User: How can a minibinder grip a site that mixes backbone hydrogen-bonding groups, greasy side chains and charged loops? The target is U6 snRNA phosphodiesterase 1 from Petrosaviidae.

Target: MLKATTHSMSISLLTIVMRRAASLVPDLYAVDADYALAELCKDEQKLEKVLLAREFHVSLGRTVAIQVHQIDSIVAMLRQKFQSQQSRYWMDFTKWEHFVNDDSTRSFLSLEVTRTGLSEITKQVHMVDEVYRLHGLPEFYKNPRPHISLVWALGDISSKLKQATKEIENFQNSVNSYKNCNLRCKFSRVVCKVGNKVYDICQAVD

Starting binder: DLDDDLLDPDGRAYVLVYIELESENGERSAAARREMRASPGDSFFARIRRRQRRRYLLSDENAPDLR

The predicted pose of the binder on its target:
Amino acid sequence: MLKATTHSMSISLLTIVMRRAASLVPDLYAVDADYALAELCKDEQKLEKVLLAREFHVSLGRTVAIQVHQIDSIVAMLRQKFQSQQSRYWMDFTKWEHFVNDDSTRSFLSLEVTRTGLSEITKQVHMVDEVYRLHGLPEFYKNPRPHISLVWALGDISSKLKQATKEIENFQNSVNSYKNCNLRCKFSRVVCKVGNKVYDICQAVD
Amino acid sequence: DLDDDLLDPDGRAYVLVYIELESENGERSAAARREMRASPGDSFFARIRRRQRRRYLLSDENAPDLR
Repeated sequence: MLKATTHSMSISLLTIVMRRAASLVPDLYAVDADYALAELCKDEQKLEKVLLAREFHVSLGRTVAIQVHQIDSIVAMLRQKFQSQQSRYWMDFTKWEHFVNDDSTRSFLSLEVTRTGLSEITKQVHMVDEVYRLHGLPEFYKNPRPHISLVWALGDISSKLKQATKEIENFQNSVNSYKNCNLRCKFSRVVCKVGNKVYDICQAVD
Repeated sequence: DLDDDLLDPDGRAYVLVYIELESENGERSAAARREMRASPGDSFFARIRRRQRRRYLLSDENAPDLR
């Protein structure tokens, strides 16, 4: 069922879009690598290699600080909550969008899930919310907008990123090979990361 | 058990809960990761590896909602 070339085509699209973003907006950084996007774009293969090495993720909850003594309880309750089998569902990343974090210290250019996979991701957000609530932690946003982030910038540059997303969409629609090209991925597992330690919460089943 | 670099000044640990996506370019992706790990003399890739260990994921937020 899985398309063998889907990820390769998606890397080409991401590379081209990120090069376009760098030409439109100064002082961007690649998410994950946190390296200047302009520098990555100087070499045809550097940006592609960084993207290939990247593990993409979709957040299910707010990033929060917790007391050290809460770690075991949170991990155990997450595992219990996700005990029910989680299918290996598909999600489509179909919409270029900008986001600004809560304290307006960073802005992001992202690909948003708006249809396929949204229902399943939203259910998983609610499972995380219950565990957070029981620990006195803030729930995620009431209307979650799942996404992967590709680039970031310091501060609130919403107006520049809004214009850039418009130009990126126009560019993608003007090139036949990219016009209907979407990043499509399967859900693999839920992960809880505390500092540098990674806890597997659940893994998709067939 | 946690590194001091991973705690805020109040001794708290930062928690991220997320979906990890399945890679469709498994061998290509694994090769790229091995190259980045195995190149300690390559300052470019070494800088990327050090930055990837920072808390950059902590500021990756959804758009504001009606909380």

Advisor: It must replace the hydrogen bonds of displaced water while covering nonpolar surface. This binder presents a strand, two helices and loops. Structures and binding outcomes here are all predicted, never measured. Each variant is built on and compared with the reference, the best design so far. Swapped residues are the binder's; their contact partners are the target's.

User: What about proline in place of Asp3 and serine in place of Asp65?

Advisor: Both sit in loops, Asp3 grazing Asn196 and Asp65 resting against Tyr141. The pair is predicted to be neutral. Ser65 keeps that contact and hydrogen-bonds to Asp102, perhaps merely replacing a bond to water.

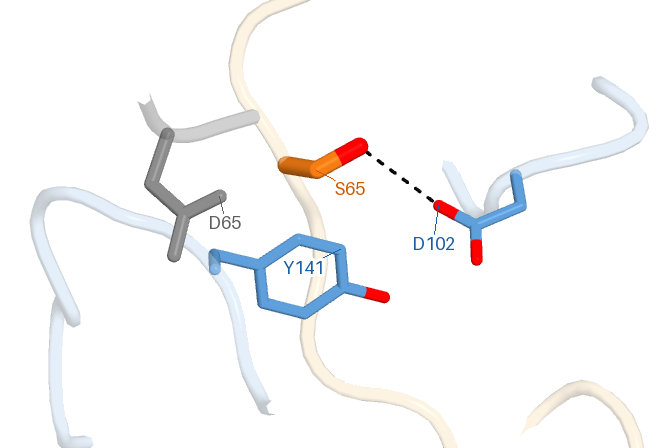
Serine (new, orange) in place of Asp65 (old, gray), with target Asp102 and Tyr141 (blue). Here and below, any dashes link polar atoms that lie close in one sampled model; the description keeps to bonds found in a majority of the models.

User: Phenylalanine in place of Leu7, with glutamate in place of Arg53?

Advisor: Loop residue Leu7 has no lasting partner, and Arg53, in the second helix, brushes Asn196. Predicted binding is similar. Phe7 reaches Val68 while Glu53 engages nothing, suggesting peripheral positions.

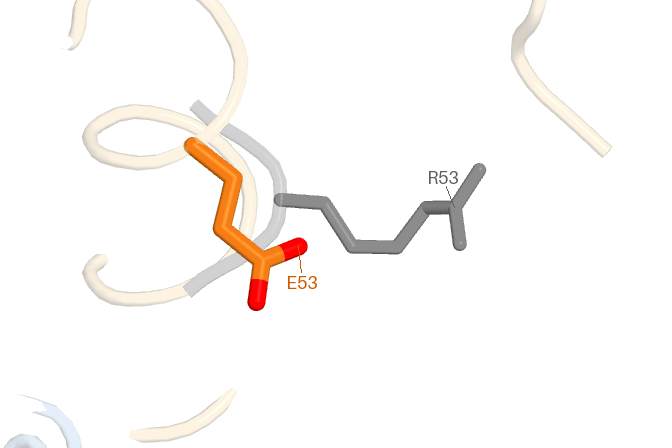
Glutamate in place of Arg53, with no target residue near enough to draw.

User: And tryptophan in place of Val17, plus isoleucine in place of Ser29?

Advisor: Strand residue Val17 pairs backbones with Leu60 and nestles among Val128, Tyr132 and Cys192. In the first helix, Ser29 hydrogen-bonds to Leu52's backbone. This variant is predicted to bind worse. Its placement is uncertain, but tryptophan may overfill valine's space, and isoleucine lacks serine's hydroxyl.

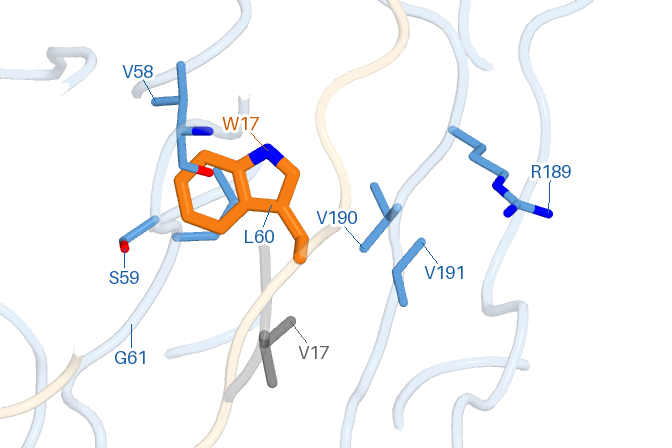
Tryptophan in place of Val17, overlaid on the reference pose near target Val58, Leu60 and Val190.

User: Serine in place of Asp3 and lysine in place of Arg28?

Advisor: Asp3 skims Asn196; Arg28, in the first helix, salt-bridges Glu48 and leans on Leu52. The swaps are predicted to be harmless. Ser3 still skims Asn196 and Lys28 only grazes Leu52, so the bridge seems dispensable.

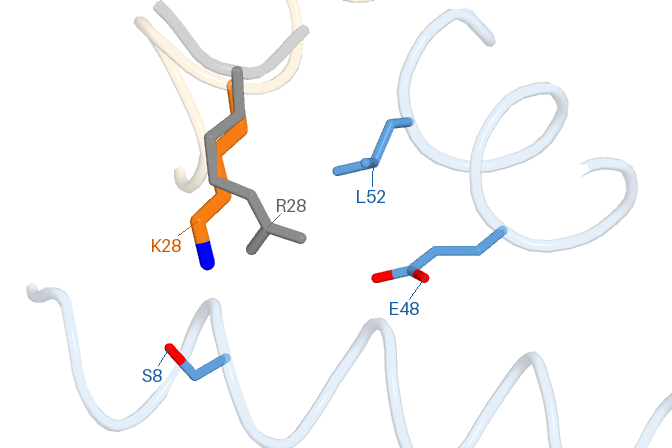
Lysine in place of Arg28, with target Glu48 and Leu52.

User: How about tyrosine in place of Asp5 and alanine in place of Arg51?

Advisor: Loop residue Asp5 lacks a stable contact, while Arg51, in the second helix, touches Asp34 and hydrogen-bonds to its backbone. Predicted binding is far stronger, and this becomes the reference. Tyr5 lies against Ile71, Val194 and Lys197 and hydrogen-bonds to Tyr199; Ala51 has no regular partner. Binder Asp4 also gains a backbone bond to target Asn196, and binder Leu7 meets target Val68. The ring probably anchors the loop on nonpolar surface, though either swap could contribute.

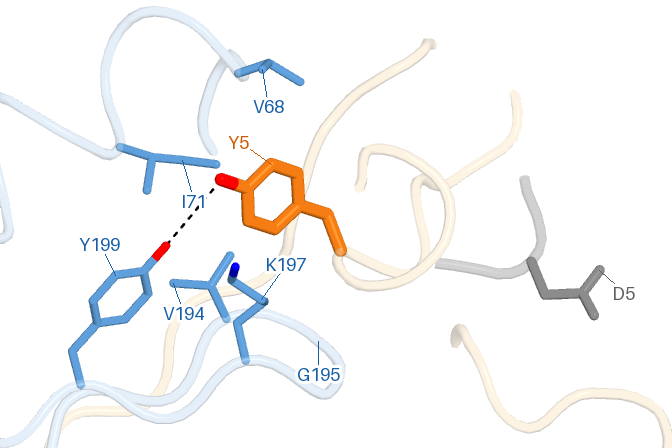
Tyrosine in place of Asp5, with target Ile71, Val194, Lys197 and Tyr199.

User: Tryptophan in place of Asp4, with tyrosine in place of Arg12?

Advisor: Asp4 has that backbone bond and touches Lys197; loop residue Arg12 covers Ala65 and Ile66. Together the swaps are predicted to be severely deleterious. No reliable structure emerges, so crowding by either ring is only a guess.

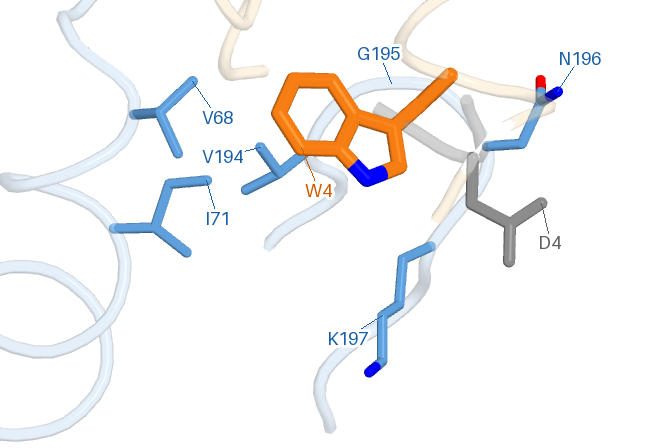
Tryptophan in place of Asp4, with target Asn196 and Lys197.

User: Aspartate in place of Tyr5 and aspartate in place of Asn62?

Advisor: Tyr5 occupies the Ile71 patch, while loop residue Asn62 lightly contacts Ser59, Tyr141 and others. Predicted binding is weaker. Asp5 disengages, the neighboring contacts with target Asn196 and Val68 vanish, and Asp62 brushes Phe99 and Asn101. This supports an anchor at binder position 5 without isolating it.

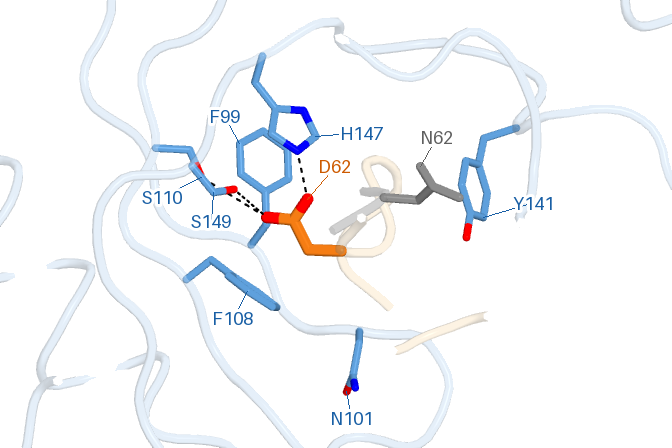
Aspartate in place of Asn62, with target Phe99, Asn101 and Tyr141.

User: What of tyrosine in place of Leu16 and asparagine in place of Leu58?

Advisor: Strand residue Leu16 touches Thr63 and pairs backbones with Lys193; Leu58, in the second helix, hardly reaches Thr63. The predicted effect is neutral. Both Thr63 contacts go, but Tyr16 retains the backbone bond, which may matter more.

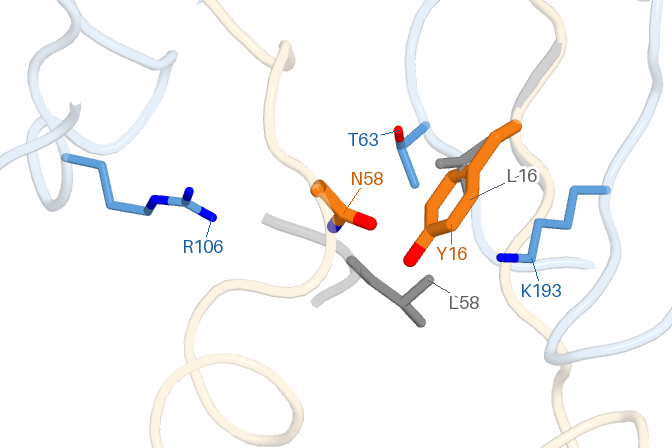
Tyrosine in place of Leu16 and asparagine in place of Leu58, with target Thr63, Arg106 and Lys193.

User: Methionine in place of Asn25, plus leucine in place of Arg33?

Advisor: Loop residue Asn25 meets Leu52. From the first helix, Arg33 bonds to Ala53's backbone and salt-bridges Glu55. Predicted binding holds level. Met25 reaches Ile11 and Phe56, while Leu33 merely rests on Ala53, so new packing may offset lost polar bonds.

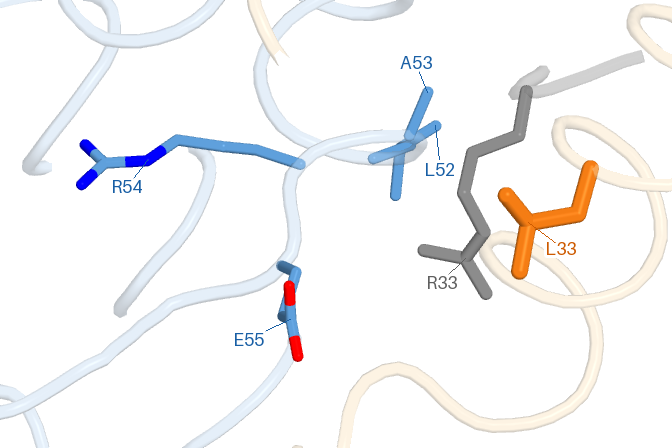
Leucine in place of Arg33, with target Ala53 and Glu55.

User: Serine in place of Asp4 and leucine in place of Ala63?

Advisor: These loop residues bond through their backbones to Asn196 and Tyr141, respectively. This pair is predicted to be harmless. Ser4 preserves its bond, suggesting the charge is unnecessary; Leu63 only skims Asn101 and Thr105.

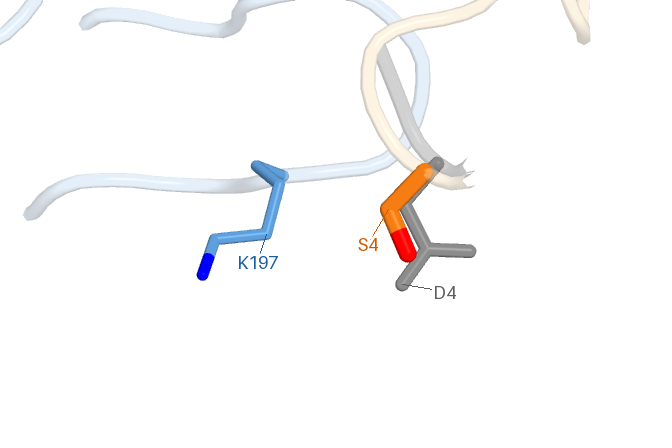
Serine in place of Asp4, with target Lys197.

User: And threonine in place of Glu22, with isoleucine in place of Tyr56?

Advisor: Just past the strand, Glu22 salt-bridges Arg88 and pairs backbones with Lys186. Tyr56, in the second helix, contacts Arg106. The variant is predicted to bind about equally well. Thr22 hydrogen-bonds to Ser188, possibly compensating, and Ile56 grazes Lys193.

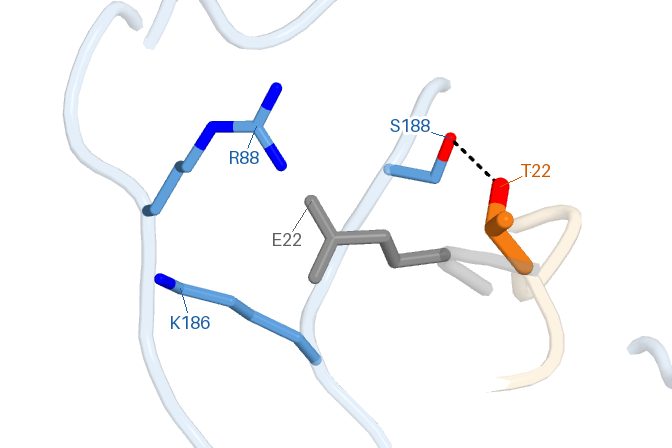
Threonine in place of Glu22, with target Arg88, Lys186 and Ser188.

User: Isoleucine in place of Asp4 and valine in place of Met36?

Advisor: Asp4 holds Asn196 and Lys197; Met36, in the first helix, touches Val50. The combination is predicted to be harmful. Val36 adds Lys49 and Ala53 as partners, but Ile4 loses the backbone bond and binder Leu7 leaves target Val68. A branched side chain may unsettle the loop, although valine could share responsibility.

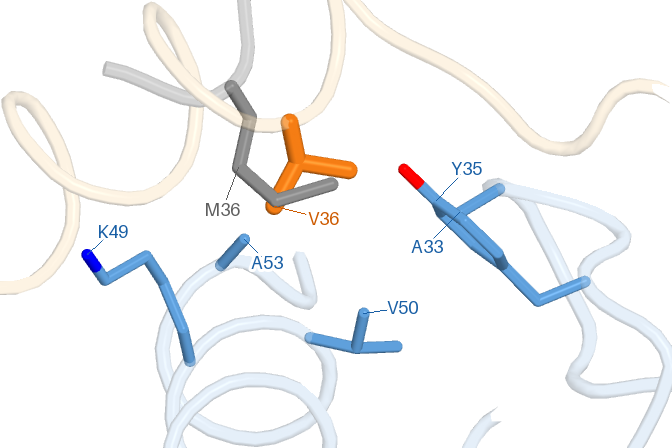
Valine in place of Met36, with target Lys49, Val50 and Ala53.

User: Proline in place of Glu24, with phenylalanine in place of Asn25?

Advisor: In the loop after the strand, Glu24 contacts Ala4 and Ser8, and Asn25 contacts Leu52. This variant is predicted to bind better and becomes the reference. Pro24 sits against Phe56, Leu183 and Cys185; Phe25 spreads over Ser10, Ile11, Leu14, Leu52, Phe56 and Leu183. Nonpolar side chains likely suit this greasy patch, but their contributions cannot be separated.

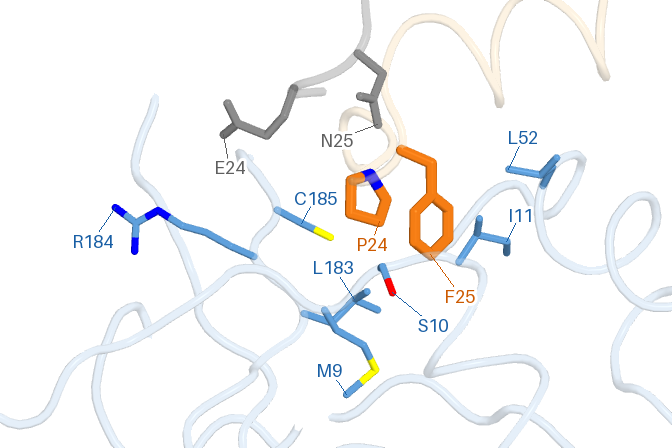
Proline in place of Glu24 and phenylalanine in place of Asn25, with target Ile11, Leu52, Leu183 and Cys185.

User: What about leucine in place of Tyr5 and aspartate in place of Glu61?

Advisor: Tyr5 covers its patch and bonds to Tyr199; loop residue Glu61 bonds to Ser59 and Tyr141. Predicted binding is essentially unchanged. Leu5 keeps Val194, Asp61 bonds to Ser149, and binder Asp4 salt-bridges target Lys197. Nonpolar character may therefore suffice at position 5.

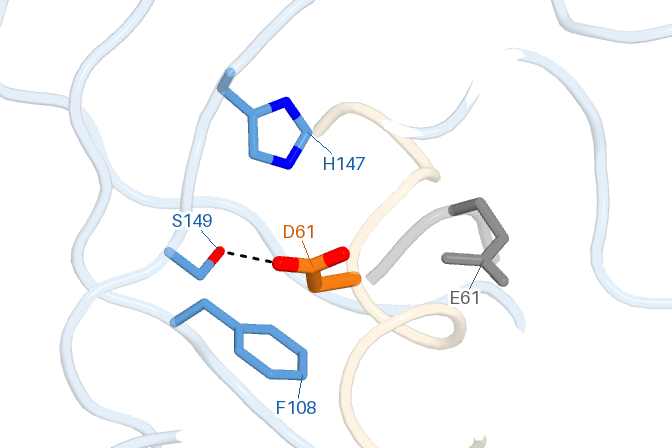
Aspartate in place of Glu61, with target Phe108, His147 and Ser149.

User: Phenylalanine in place of Leu16 and valine in place of Ala32?

Advisor: Leu16's side chain meets Thr63, and Ala32, in the first helix, meets Leu52. The swaps are predicted to be beneficial, and both enter the reference. Phe16 shifts to His57 and Ser59, keeping its backbone bond, while Val32 spans Lys49, Leu52 and Ala53. Either could improve the fit.

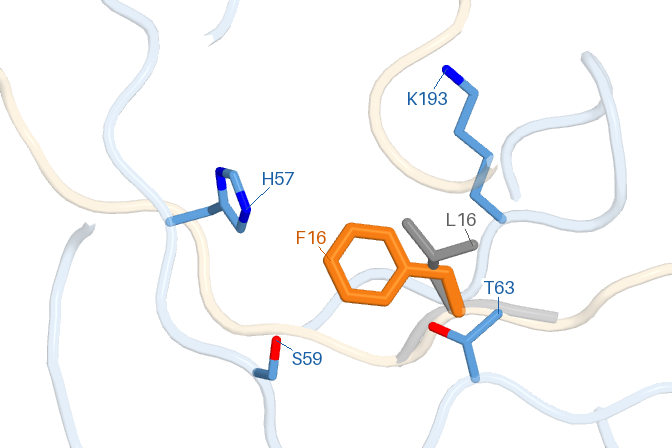
Phenylalanine in place of Leu16, with target His57, Ser59 and Thr63.

User: Leucine in place of Phe16, plus glutamine in place of Arg67?

Advisor: Phe16 rests on His57 and Ser59; terminal Arg67 has no consistent partner. This is predicted to be neutral. Leu16 returns to Thr63 and Gln67 stays free, suggesting that Val32 supplies the preceding gain.

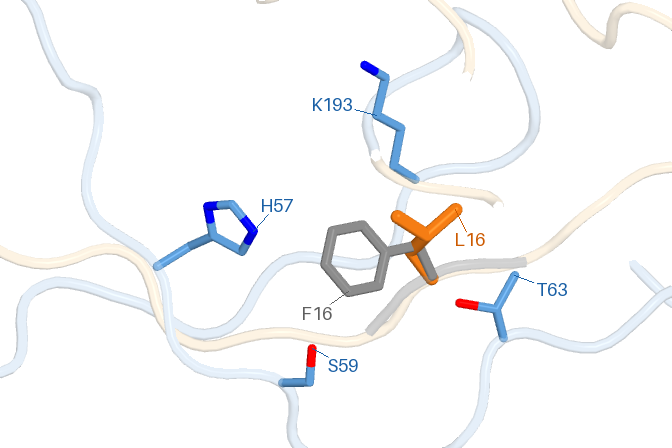
Leucine in place of Phe16, with target His57, Ser59 and Thr63.

User: Lysine in place of Arg33 and glycine in place of Asp60?

Advisor: Arg33 now bonds to Arg54's backbone, and loop residue Asp60 brushes Asn101. Predicted binding stays comparable. Lys33 keeps the bond and salt-bridges Glu55, apparently an adequate stand-in, while Gly60 gives up little.

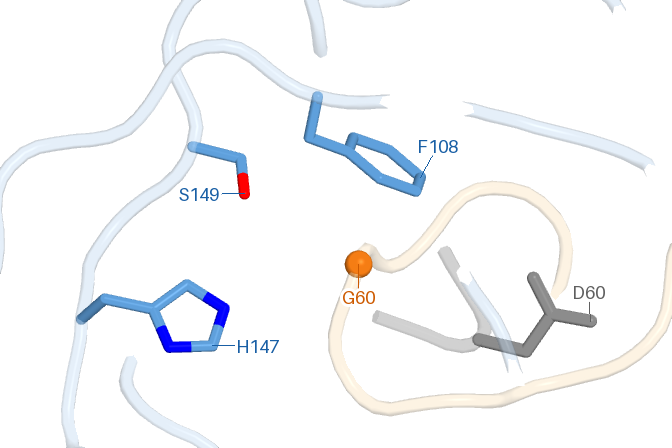
Glycine in place of Asp60, with target Phe108, His147 and Ser149.

User: Which design leads overall?

Advisor: The reference carrying Tyr5, Phe16, Pro24, Phe25, Val32 and Ala51 is predicted to bind far better than the start, with a confidently modelled interface.

Its sequence: DLDDYLLDPDGRAYVFVYIELESPFGERSAAVRREMRASPGDSFFARIRRAQRRRYLLSDENAPDLR

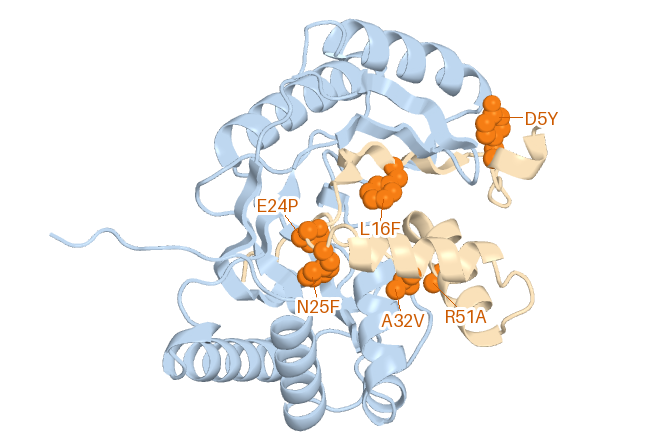
The whole complex, with the target pale blue, the binder pale orange and changed side chains as orange spheres.

User: What does this target want from a binder?

Advisor: The predictions favor a strand spanning binder positions 13 to 21, hydrogen-bonded to target backbone along both edges, with Val15, Val17, Ile19 and Leu21 against nonpolar residues. Around it they favor tyrosine or leucine at position 5 near target Val194, Pro24 with Phe25 over target Phe56 and Leu183, and probably valine at 32 against target Leu52. Position 16 accepts leucine or an aromatic ring, and the salt bridges from 22, 28 and 33 appear negotiable. Judging from paired swaps, the predictions disfavor tryptophan at 17 with isoleucine at 29, aspartate at 5, and bulky nonpolar residues at 4, where aspartate or serine preserves the backbone bond.